# Nanobody variants against a HigB family toxin

The target is a type II toxin-antitoxin system HigB family toxin from Cyanobacteriota.

Target sequence: MHLITRPRLLEDAEGFPKDIQKEVRAWCSVVKKAEWQCLDDIRSTYSRSVDKVGNFLVFNIKTCRLIVGFNYESQTLYYKYFLTHDEYDQEEWKNDPYFKKVEKE

Starting nanobody, numbered sequentially along the chain: QVQLVESGGGLVQPGGSLRLSCAASGFTSSNPLMIWVRQAPGKGPEWIAYITSLGTIYRDDSTKGRFTISRDNAKNTLYLQMTSLKPEDTALYYCARREISGRIRIYRGPGTQVTVSS

Predicted structure:
Amino acid sequence: MHLITRPRLLEDAEGFPKDIQKEVRAWCSVVKKAEWQCLDDIRSTYSRSVDKVGNFLVFNIKTCRLIVGFNYESQTLYYKYFLTHDEYDQEEWKNDPYFKKVEKE
Amino acid sequence: QVQLVESGGGLVQPGGSLRLSCAASGFTSSNPLMIWVRQAPGKGPEWIAYITSLGTIYRDDSTKGRFTISRDNAKNTLYLQMTSLKPEDTALYYCARREISGRIRIYRGPGTQVTVSS
Repeated sequence: MHLITRPRLLEDAEGFPKDIQKEVRAWCSVVKKAEWQCLDDIRSTYSRSVDKVGNFLVFNIKTCRLIVGFNYESQTLYYKYFLTHDEYDQEEWKNDPYFKKVEKE
Repeated sequence: QVQLVESGGGLVQPGGSLRLSCAASGFTSSNPLMIWVRQAPGKGPEWIAYITSLGTIYRDDSTKGRFTISRDNAKNTLYLQMTSLKPEDTALYYCARREISGRIRIYRGPGTQVTVSS
């Protein structure tokens, strides 16, 4: 799958511990090779370390959370947020317009 | 105008101590994620520590016995207490602040130089 954009994710991760940065780079490598068609495909690799929340996928990266938009037809993930556990629990990322269920009419 | 300004750097002998400060002004959010990073000549940025909005502290293992991060929210000031300094700690030390509003925005100061030499 394509990640839009890997440079922005890596830039945002620079303020984090080196082991977390390494896990972010490993995640990017898995995504590049993956051809996921649904959440169950992703869970074959990440098990309980990924979940769908609203219109986002949320990956556990050690103590952090990686939040992406997704489109299985175009095989694209859209990087949105890379958060600490505390930032994730404050739920300000849920104010993102993409989190809204805009396809429900 | 938003601004981050580091201070407290300088020349110190091995085994010495320094306390770095990062004063924040012009920001409207309270209790942000604040980060200390260093960069030695010819090397990439090296994360040291951060303190979250809830006061949770994460520190790099290589310095966590010698470096302590803290924050004074009333003064909008972040601190890095450094002890048992070594020549390999020589670097430009800067703070960063993360803002979340539809996207992540990262603000950083110009840094303060720390030089550990006999």

All structures and binding effects here come from calculation, not experiment.

## CDR3 and its neighbouring loops

Q: What does S53Y/R98K, in CDR2 and CDR3, do to the starting nanobody?

A: Computed binding goes up, and this becomes the working design. Like arginine, K98 forms a salt bridge with target E87 and a hydrogen bond to the target F82 backbone, but it rests against E87 instead of target F16. Y53 gives up serine's hydrogen bond to target Q90, so the shorter lysine may be the useful edit, though neither is tested alone.

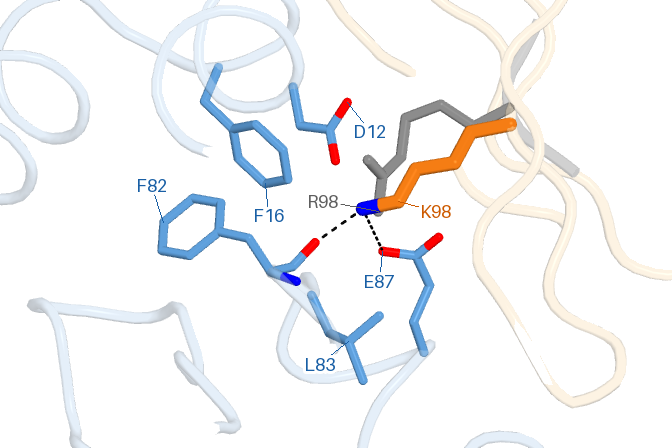
R98K beside target D12, F16, F82, L83 and E87, with the old side chain gray, the new one orange and target residues blue. Dashes in these pictures mark polar contacts in a single prediction; some don't hold up in repeat predictions, and the text doesn't count them.

Q: How does I100L/R103Y in CDR3 fare?

A: Computed binding goes down sharply. In the working design, I100 nestles among target Y81, L83, E87 and E92, and the R103 backbone hydrogen-bonds to Y81. The variant has no reliable bound structure, so its contacts are unknown.

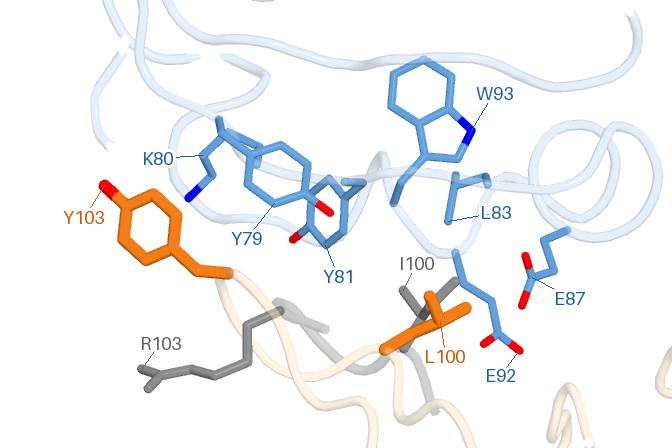
I100L/R103Y near target Y81, L83, E87 and E92.

Q: What about Y50N/I100K/I106N, spanning CDR2 and CDR3?

A: The calculation strongly disfavors it and cannot place it with confidence. Polar side chains replace three that provide packing: Y50 against target F16 and T84, I100 around target Y81 and L83, and I106 against target D12. Lost hydrophobic surface is a plausible cause.

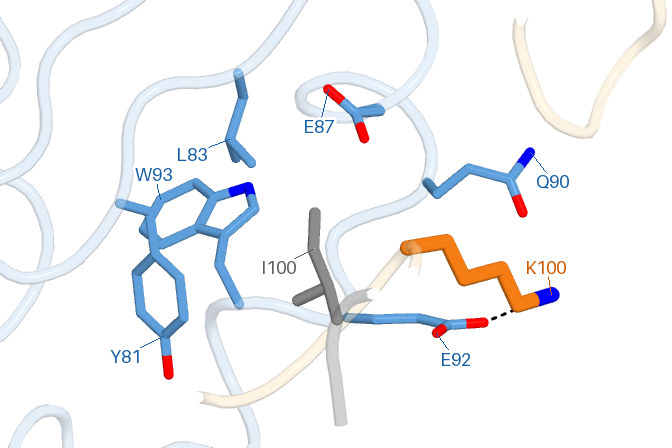
I100K among target Y81, L83, E87 and E92.

Q: What follows from N31H/L33H in CDR1?

A: This is a much poorer predicted binder, with no dependable pose. N31 lies against target Q90 and L33 against target T84 and E87, where two rigid, polar rings may fit badly.

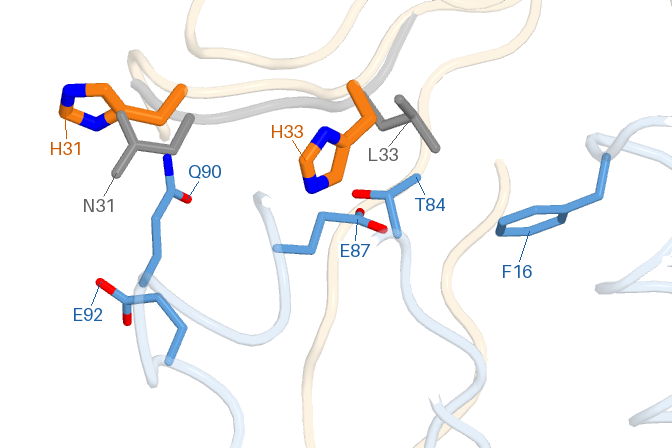
N31H/L33H laid onto the earlier design's pose, near target T84, E87 and Q90.

Q: How does CDR3 respond to K98R/S101R/I106L?

A: Computed binding goes down. The edits alter K98, partner of target F82 and E87, and I106, which touches target D12; S101 has no lasting contact. The variant's placement is too uncertain to explain the decline.

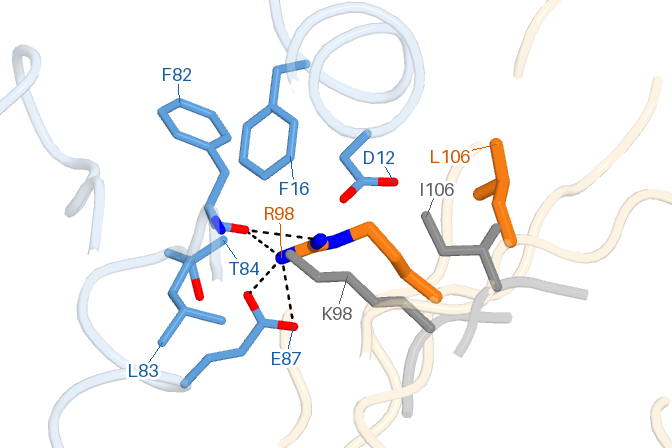
K98R and I106L near target D12, F16, F82 and E87.

## CDR2 and the middle of CDR3

Q: What happens with Y53F/I104V, which trims one side chain in each loop?

A: The calculation favors it, and both edits enter the working design. Where tyrosine only grazes target Q90, F53 settles against target D86 and Q90. V104 keeps isoleucine's contact with target Y81. Removing the hydroxyl may seat the ring better, though the two edits are not separated.

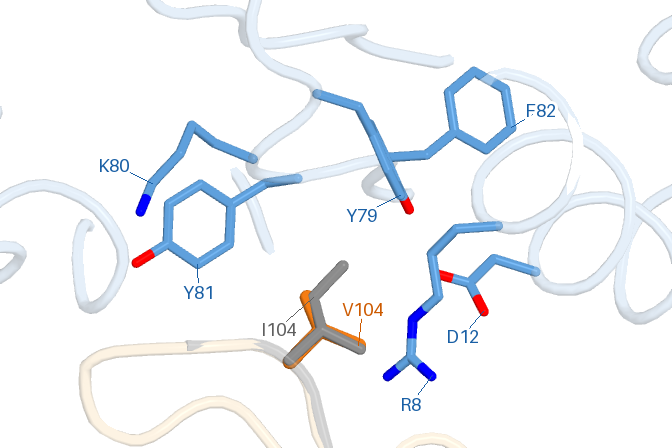
I104V near target R8, D12, Y81 and F82.

Q: And T52Q/G102K/V104Y, which enlarges three residues?

A: It is expected to reduce affinity greatly, and no convincing complex emerges. T52 ordinarily hydrogen-bonds to target D86, while the G102 backbone and V104 side chain meet target Y81. Added bulk may crowd either site.

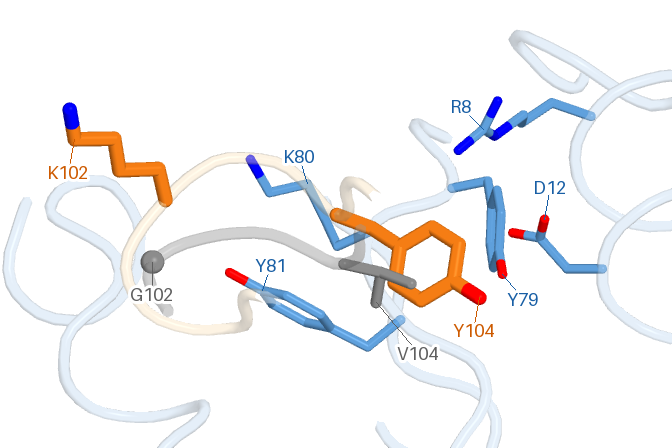
G102K and V104Y near target R8, D12 and Y81.

Q: What does T52R/L54N do in CDR2?

A: Computed binding falls steeply, leaving the pose unresolved. T52 and L54 both lie against target D86 in the working design. Arginine complements that acid in charge, but may be too long to reproduce threonine's close hydrogen bond.

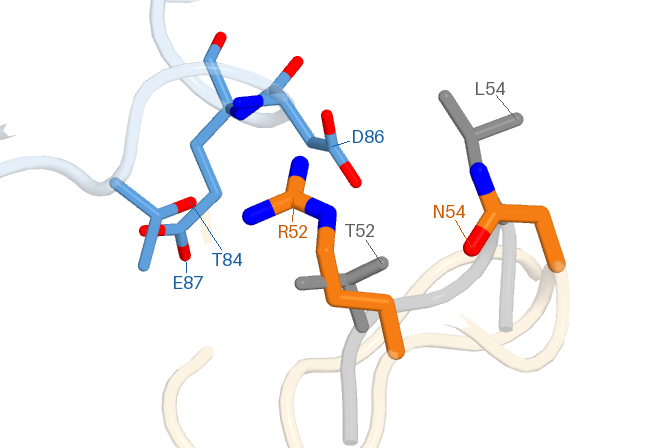
T52R/L54N laid onto the earlier design's pose, beside target T84, D86 and E87.

## CDR3 along the target's strand

Q: How does I100L/R103Y fare now that F53 and V104 are present?

A: It is again a poorer predicted binder. L100 keeps target Y81 and L83 but loses isoleucine's contacts with E87 and E92, suggesting that the side chain's branch point matters. Position 103 only brushes Y81 before and after, while binder R108 loses its salt bridge to target E14.

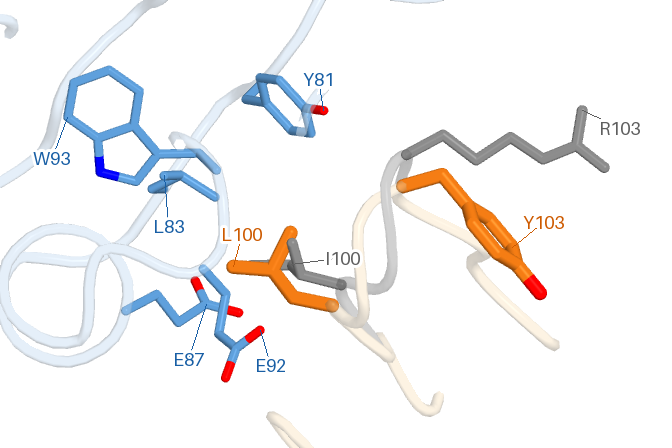
I100L/R103Y beside target Y81, L83, E87, E92 and W93.

Q: What comes of L54G/K98R, in CDR2 and CDR3?

A: It is strongly disfavored by the calculation. R98 keeps the bridge to target E87 and also reaches target F16 and the D12 backbone. However, glycine gives up leucine's contact with target D86, and binder T56 loses its hydrogen bond there. Binder D60 also loses its bridge to target K18, and binder R103 approaches the like-charged target R8. These costs may outweigh the new contacts.

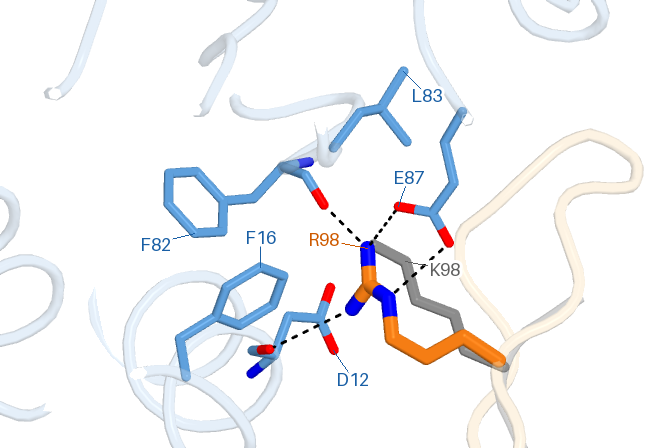
K98R near target D12, F16, F82 and E87.

Q: Where does Y58E/R103Y/V104I, across the same loops, lead?

A: It gives a better predicted binder, which becomes the working design. Y103 makes a backbone hydrogen bond to target Y81, which arginine barely reaches, and I104 touches Y81 as valine does. Y58 only skims target T63, and E58 has no steady partner. Removing a positive charge near target R8 may help, but no single edit can be credited.

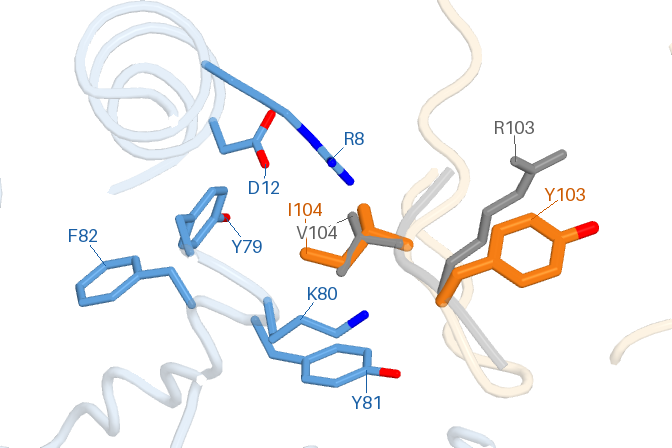
R103Y and V104I near target R8, D12, Y81 and F82.

Q: What is the effect of K98R/I100Y in CDR3?

A: Computed binding drops a long way. Y100 retains target Y81, L83 and E92, adding packing against W93 and a hydrogen bond to its backbone. R98 keeps lysine's polar bonds but leans on target F16 instead of E87, and binder L33 also loses E87. The contacts do not readily explain so large a drop.

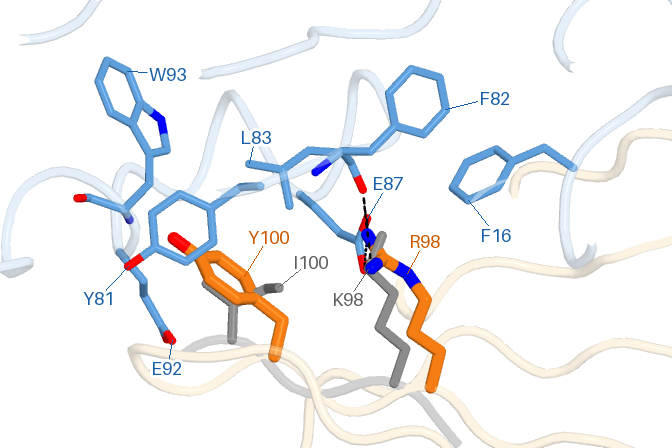
K98R/I100Y among target F16, Y81, L83, E87, E92 and W93.

## CDR2 around target D86

Q: What does T52Y/F53S do to this loop?

A: It is expected to reduce affinity severely, and the bound arrangement is uncertain. A large ring replaces the threonine bonded to target D86, while the ring covering target D86 and Q90 disappears. The surface probably suits the small residue at 52 and the ring at 53.

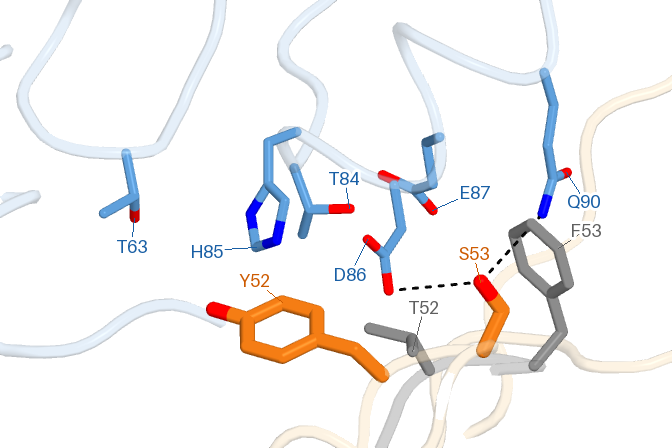
T52Y/F53S near target T84, H85, D86 and Q90.

Q: How about F53I/T56I?

A: The calculation disfavors it heavily. I53 loses the ring's contacts with target D86 and Q90. I56, lacking a hydroxyl, cannot keep threonine's hydrogen bond and merely brushes D86. Hydrophobic character alone seems insufficient here.

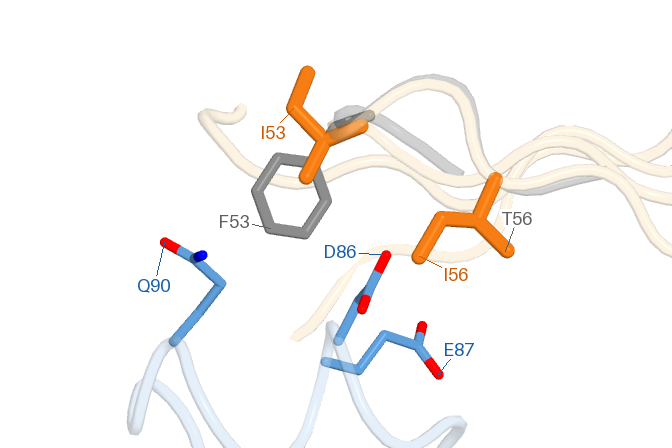
F53I/T56I beside target D86, E87 and Q90.

Q: What happens with I35R/L54K, in CDR1 and CDR2?

A: Computed binding goes down. K54 lies against target D86 as leucine does, without forming a salt bridge. R35 loses most of isoleucine's contact with target G15, and binder E46 loses its bridge to target K18, suggesting a disturbance around the framework.

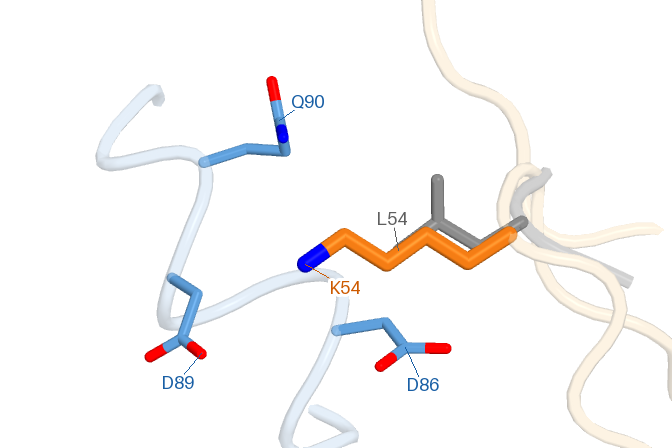
L54K near target D86, D89 and Q90.

Q: What does F53H/Y103D, in CDR2 and CDR3, change?

A: Computed binding stays about level, and the working design is kept. H53 covers target D86 and Q90 as phenylalanine does, consistent with a compact ring suiting the site. D103 trades the backbone hydrogen bond to target Y81 for a salt bridge with target R8, perhaps an even exchange.

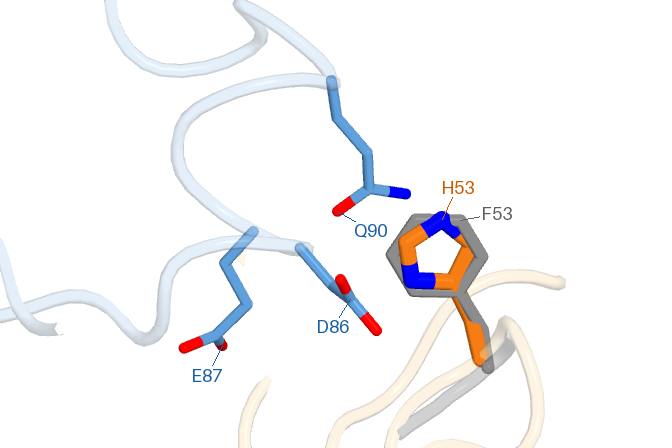
F53H beside target D86, E87 and Q90.

Q: How do the same loops take L54H/I100M/G102F?

A: The result is a far poorer predicted binder. H54 still touches target D86, but binder T56 loses its hydrogen bond there. M100 exchanges target Y81 for E87, while F102 keeps its backbone bond to Y81 and gains target D96 and P97. The added contacts apparently fail to repay the losses.

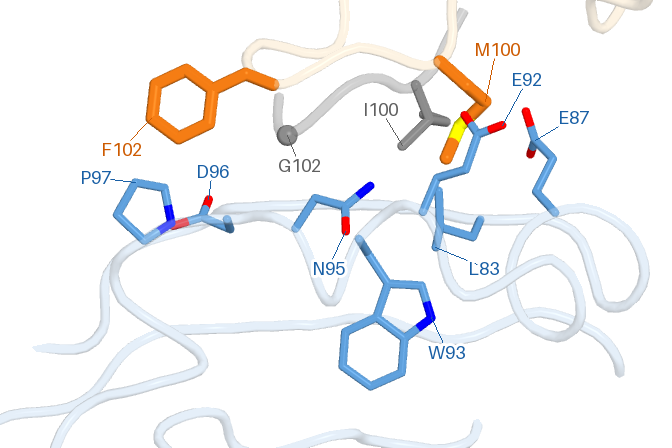
I100M and G102F near target L83, E87, E92, D96 and P97.

Q: What about pairing the edits T52N/Y103D?

A: Computed binding goes down markedly. N52 still hydrogen-bonds to target D86 but lacks threonine's packing. D103 loses the bond to target Y81 without finding another partner, and binder I100 slips off target Y81 and L83. Since Y103D is tolerated alongside F53H, T52N is the likelier cause.

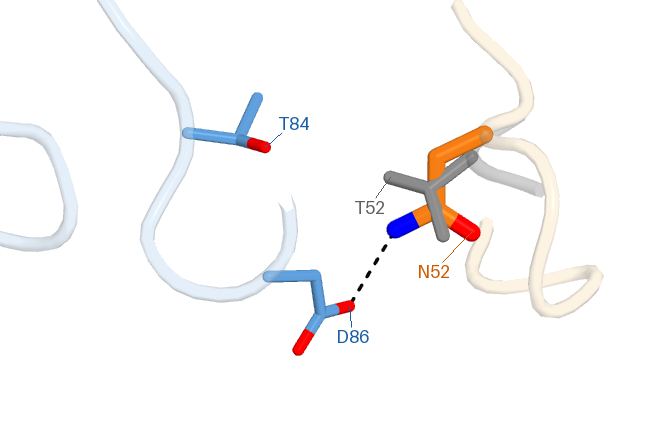
T52N beside target T84 and D86.

Q: How does Y50N/F53T in CDR2 fare?

A: It is strongly disfavored by the calculation, with no trustworthy structure. Y50 rests on target F16 and T84, and F53 on target D86 and Q90. Small polar side chains probably cannot cover the same surfaces.

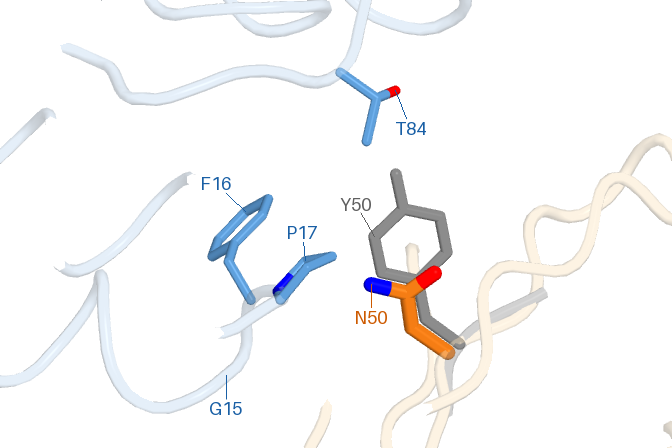
Y50N near target G15, F16, P17 and T84.

## The whole interface

The best design is the one produced by Y58E/R103Y/V104I. It differs from the start by S53F/Y58E/R98K/R103Y, with position 104 back at isoleucine, and is a far better predicted binder.

Final sequence: QVQLVESGGGLVQPGGSLRLSCAASGFTSSNPLMIWVRQAPGKGPEWIAYITFLGTIERDDSTKGRFTISRDNAKNTLYLQMTSLKPEDTALYYCARKEISGYIRIYRGPGTQVTVSS

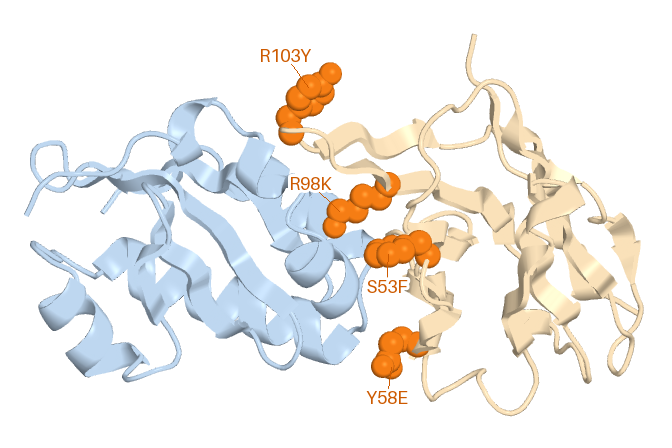
The final complex, with the target pale blue, the binder pale orange and side chains that differ from the start as orange spheres.

In CDR2, the predictions favor a close fit around target D86: threonines at 52 and 56 for hydrogen bonds, leucine at 54 for packing, and a ring such as phenylalanine or histidine at 53 that also reaches target Q90.

In CDR3, they favor lysine at 98 for target E87 and the F82 backbone, and isoleucine at 100 against target Y81, L83 and E92. Target Y81 also meets the backbones of binder G102 and Y103 and an isoleucine or valine at 104. Position 103 appears more tolerant than 100.

The favored designs keep binder L33 and Y50 against target T84, and I35 against target G15. Framework W47 covers target G15 to P17, and E46 and D60 pair with target K18, although these three are never edited.

The predictions argue against enlarging 52 or 102, replacing I100, restoring arginine at 98, or removing the rings at 50 and 53, with the caution that all these edits come in combinations. They favor preserving the fit around target D86 and Y81 over adding contacts at its expense.